Side-chain substitutions in a minibinder against a B12-binding domain

The target is the B12-binding domain of the fused isobutyryl-CoA mutase from Cupriavidus metallidurans.

Target sequence: KVRFVTAASLFDGHDASINIMRRILQSQGCEVIHLGHNRSVQEVVTAALQEDVQGIAISSYQGGHVEYFKYMIDLLREHGGEHIQVFGGGGGVIVPDEIRELQAYGVARIYSPEDGQRMGLAGMITDMAQR

Starting binder sequence: MFDKIIEEVKKDNGDLSESNKKSAITMLEELDKLLKEYMEEKAKEIGGEGAEERLEKLRNDMMWEMLFLLLVILSLMNK

All structures here are predicted, and every outcome is computed from the modelled interface rather than measured.

1. D12H/M66V/L71W underperforms the starting design in silico. In the binder's third helix, V66 keeps methionine's contact with target M21 but no longer reaches S17 or I20. W71 hydrogen-bonds to target Y111, trading leucine's nonpolar partners M124, I125 and M128 for F87, R109 and D127. In a binder loop, H12 meets target A129. Lost hydrophobic packing may outweigh the gains, although no single substitution can be blamed. The starting design remains the template, the best design so far, on which the next trial builds.

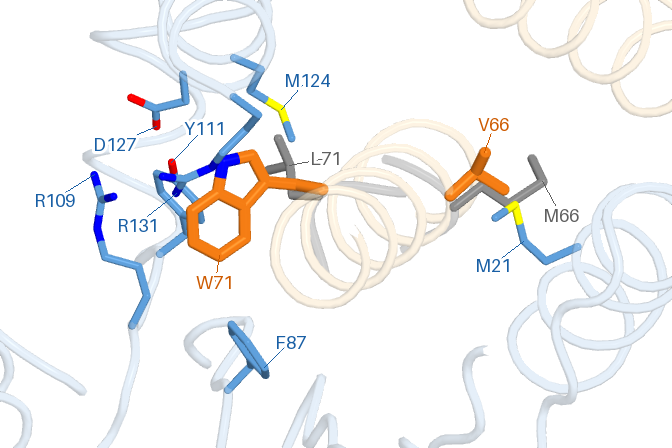
L71W and M66V near target M21, F87, R109, Y111, M124 and D127, with old side chains gray, new ones orange and target residues blue. Only one of the repeated predictions is pictured each time, with dashes for its possible hydrogen bonds; the description keeps to bonds found in a majority of the models.

2. E30M is computed to be favorable and enters the template. Glutamate at this second-helix position lies against target I24, and methionine keeps that contact while extending to S27. A flexible, uncharged chain probably suits the nonpolar I24 better than a carboxylate does.

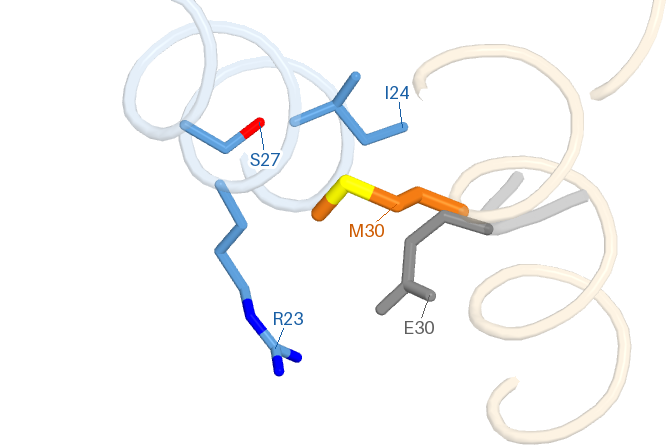
E30M beside target R23, I24 and S27.

3. A24G gives a far poorer predicted binder. Neither residue makes a consistent target contact from this site in the second helix, so direct contacts do not explain the result. Glycine may destabilize the helix or loosen the binder's core.

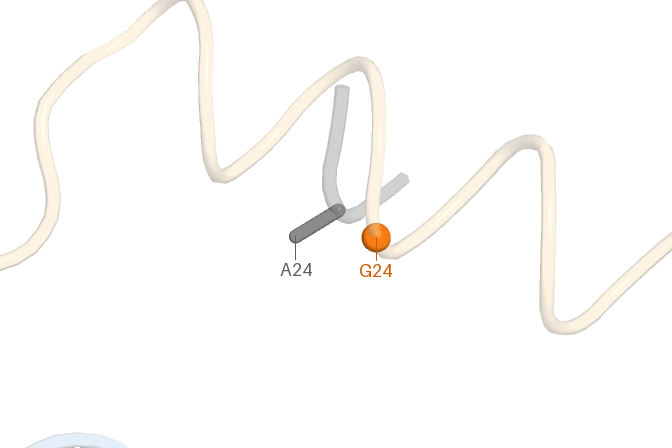
A24G in the binder, with no target residue near enough to be drawn.

4. S75N is predicted to be harmless, but brings no clear gain and is not kept. Serine and asparagine both rest against target F87 and M128, suggesting that this third-helix site accepts either small polar side chain.

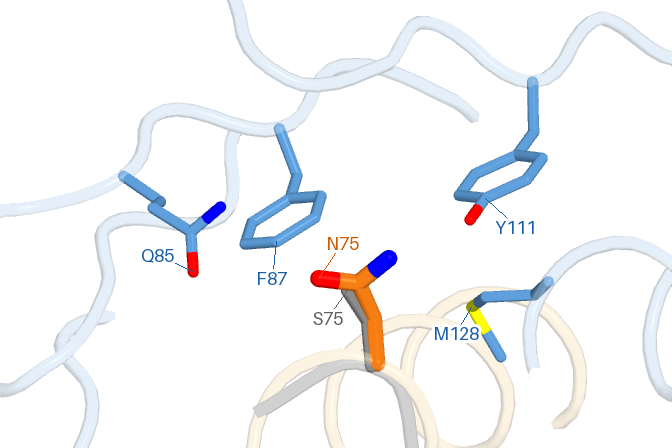
S75N among target Q85, F87, Y111 and M128.

5. M1E/L58N/W64D is computed to be strongly unfavorable. In the template, binder M1 and L58 only graze target L121 and G13, respectively, while W64 in the third helix lies against L121. The variant cannot be placed reliably on the target, so its contacts are unknown. Exchanging a large aromatic ring for a short acid could be costly, but the trial does not isolate that change.

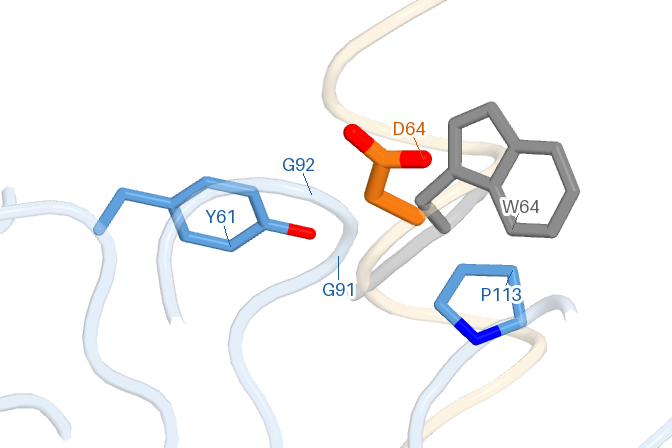
W64D near target Y61, G91, G92 and P113, with the old binder laid onto the new pose.

6. With E8M, the design underperforms in silico. The first-helix glutamate touches target A122, whereas methionine meets M124 and the whole binder shifts. Binder loop residues D15 and L16 lose their hold on target Q130 and A129. The added hydrophobic side chain may favor a placement that serves the rest of the interface less well.

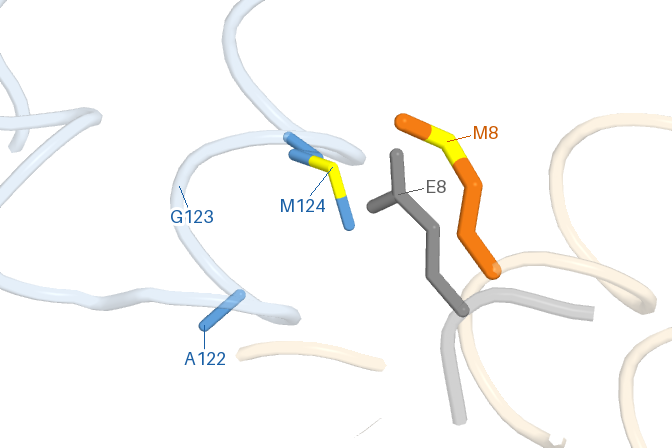
E8M beside target A122, G123 and M124.

7. D15M/M30I/E65Y is predicted to be very harmful. In the template, binder D15 hydrogen-bonds to target Q130, M30 touches target I24 and S27, and E65 in the third helix hydrogen-bonds to target H14 and S59. The variant's modelled position is too uncertain to interpret. A bulky tyrosine is unlikely to reproduce the carboxylate's bonds, though the other substitutions may share the blame.

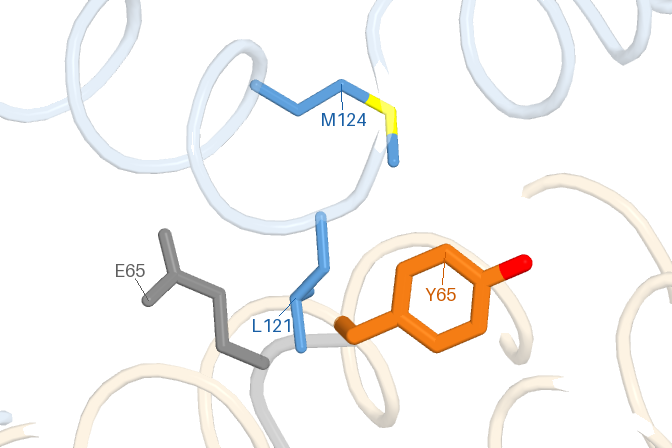
E65Y near target L121 and M124, with the old binder superimposed on the new pose.

8. I5A yields a poorer predicted binder. Isoleucine in the first helix spans target L121 and A122, while alanine reaches only L121, and the binder's loop again releases target A129 and Q130. A methyl group may be too short to seat this helix well.

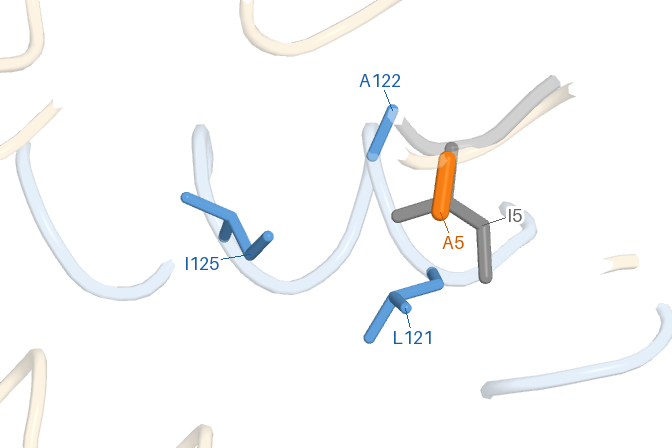
I5A beside target L121, A122 and I125.

9. L58N alone underperforms by a wide margin in silico. The third-helix leucine only brushes target G13, whereas asparagine forms a hydrogen bond to target D12. That local gain does not explain the outcome. Asparagine's lower helix propensity might, as might the contacts lost elsewhere with target A122 and Q130. This substitution could therefore also have contributed in trial 5.

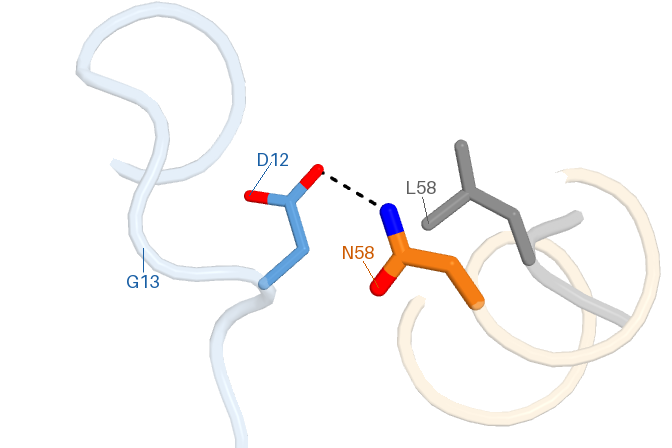
L58N beside target D12 and G13.

10. D15V/L31M/I73A greatly outperforms the template in silico and replaces it. In the binder's loop, V15 gives up aspartate's hydrogen bond to target Q130 and settles against I125 and T126. In the second helix, M31 keeps leucine's contact with target I24 and adds M21. In the third, A73 retains target L25 but leaves F4 and C30. Better nonpolar packing and relief of crowding are both plausible, but the credit cannot be divided among the substitutions.

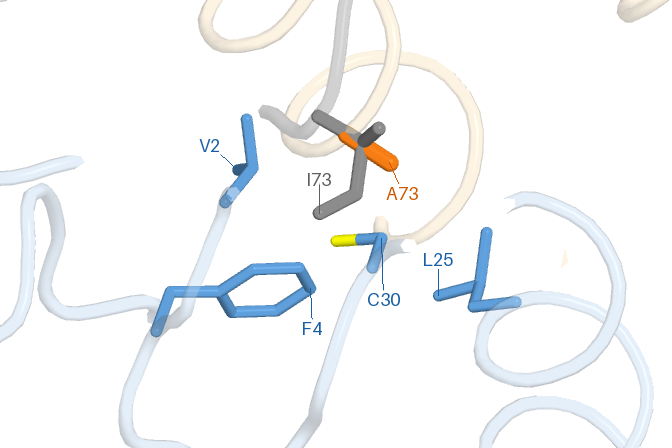
I73A among target V2, F4, L25 and C30.

11. D12L is predicted to be helpful and is carried forward. The binder's loop aspartate has no stable partner, whereas leucine lies across target A122 and I125, apparently extending the cover over this nonpolar patch. Elsewhere, binder W64 gains a hydrogen bond to the backbone of target G90.

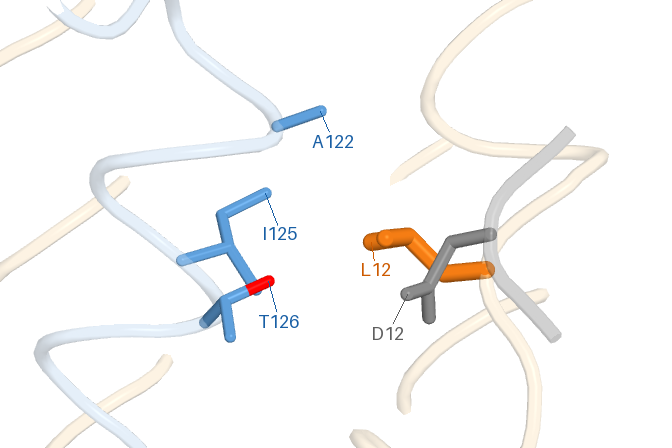
D12L beside target A122, I125 and T126.

12. L16I is computed to be neutral, so the template keeps leucine. Both isomers contact target I125 from the binder's loop, and the position of the side chain's branch seems to matter little.

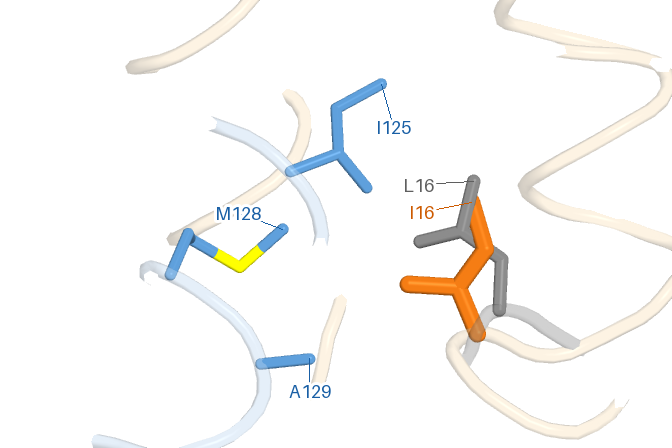
L16I near target I125, M128 and A129.

13. L12M/M27F/E65L makes a much poorer predicted binder. Binder M12 preserves the contacts with target A122 and I125, and F27 in the second helix adds target L25 to I24 and Q28. Binder L65 still touches target F11, H14 and S17, but cannot make glutamate's hydrogen bonds to H14 and S59. Covering polar groups without offering them a partner is a likely cost, though it is not tested alone, and binder S23 also loses its bond to target Q28.

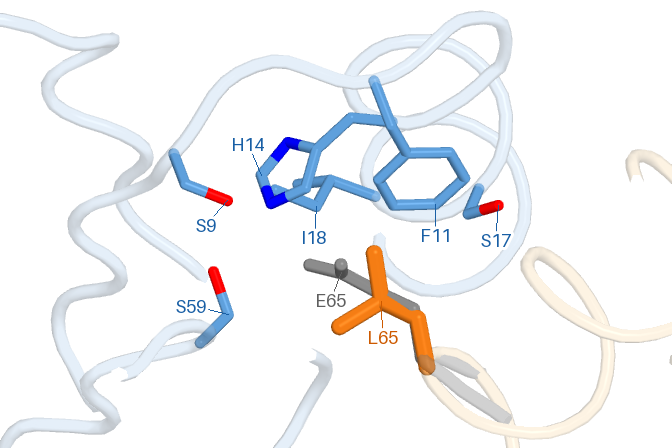
E65L among target F11, H14, S17 and S59.

14. L34D performs about as well as the template in silico and is not adopted. Leucine in the second helix touches target I20 and I24. Aspartate keeps I20, loses I24 and forms a salt bridge with target R23. The new charge pair may roughly repay the lost packing.

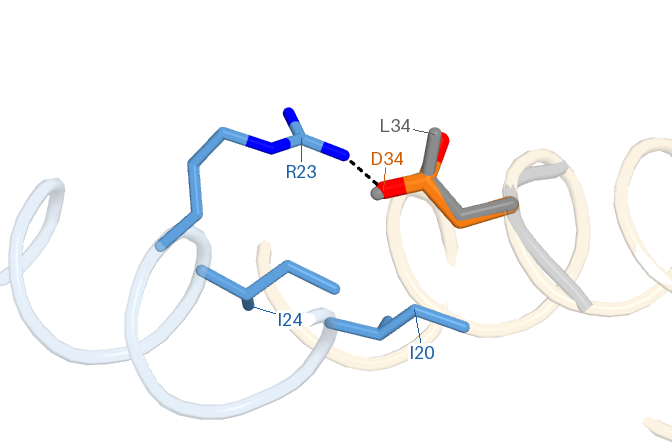
L34D beside target I20, R23 and I24.

15. M27Y/E65T/S75V is computed to be highly unfavorable. Binder Y27 adds target L25 to methionine's contacts, and V75 keeps serine's partners, target F87 and M128. The short T65 reaches only target S17, forfeiting the hydrogen bonds to H14 and S59, and the bond from binder S23 to target Q28 is lost again. Together with trials 7 and 13, this points to a need for E65, although its replacement always accompanies other substitutions.

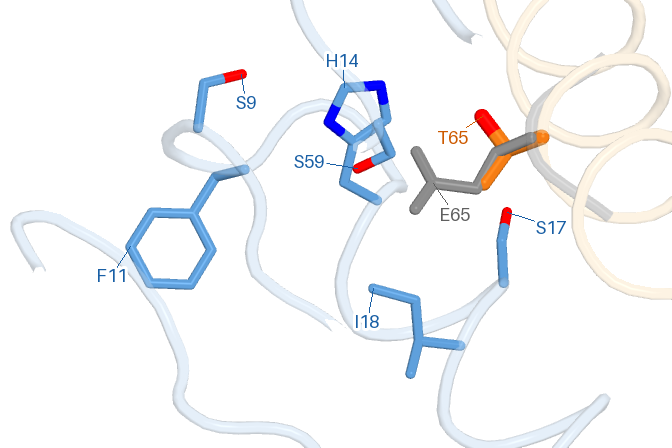
E65T among target F11, H14, S17 and S59.

16. I5E is predicted to be slightly helpful and joins the template. Both side chains touch target L121, and nearby binder E8 gains hydrogen bonds to the backbone of target L121 and A122. Glutamate's methylene groups may supply packing that alanine could not in trial 8, although the two trials use different templates.

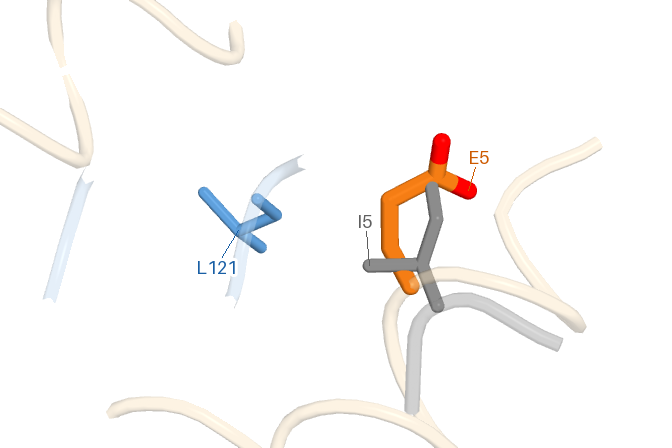
I5E beside target L121.

The best design overall carries I5E/D12L/D15V/E30M/L31M/I73A. It is a far better predicted binder than the starting design, and its interface is modelled with confidence.

Final binder sequence: MFDKEIEEVKKLNGVLSESNKKSAITMLEMMDKLLKEYMEEKAKEIGGEGAEERLEKLRNDMMWEMLFLLLVALSLMNK

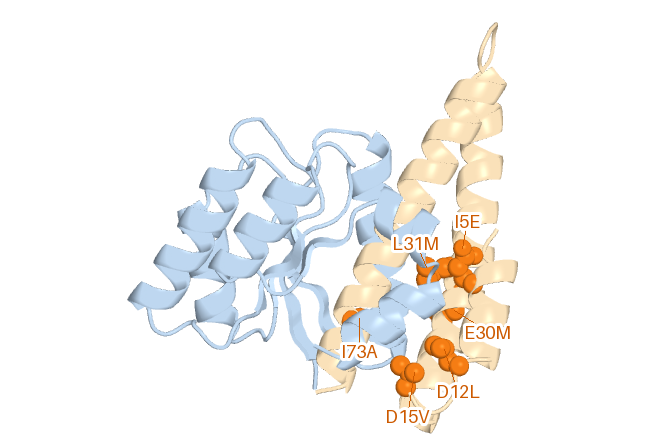
The whole final complex, with the target pale blue, the binder pale orange and the side chains that differ from the start as orange spheres.

The predictions favor a binder whose third helix lays large nonpolar side chains against the target's strands. Binder F68, V72 and L76 gather around target F87, with V72 and L76 also reaching F4, while W64 and L71 meet target Y111 and M124. This rests mainly on the modelled contacts, since none of these positions is varied alone. Amid that packing, target H14 and S59 appear to need a hydrogen-bonding partner with the reach of binder E65. Binder position 75 accepts serine or asparagine.

On the flanks, the predictions favor nonpolar loop residues at binder positions 12, 15 and 16 over target I125, and methionines at 27, 30 and 31 around target I24. Binder position 34 takes either leucine for packing or aspartate for pairing with target R23. Glutamates at binder positions 5 and 8 suit the surface at target L121 and A122.

The computed results argue against glycine at binder position 24 and asparagine at 58, even though the original residues make little or no contact with the target. They also disfavor alanine at 5, methionine at 8, the combination D12H/M66V/L71W, and every tested combination that removes W64 or E65.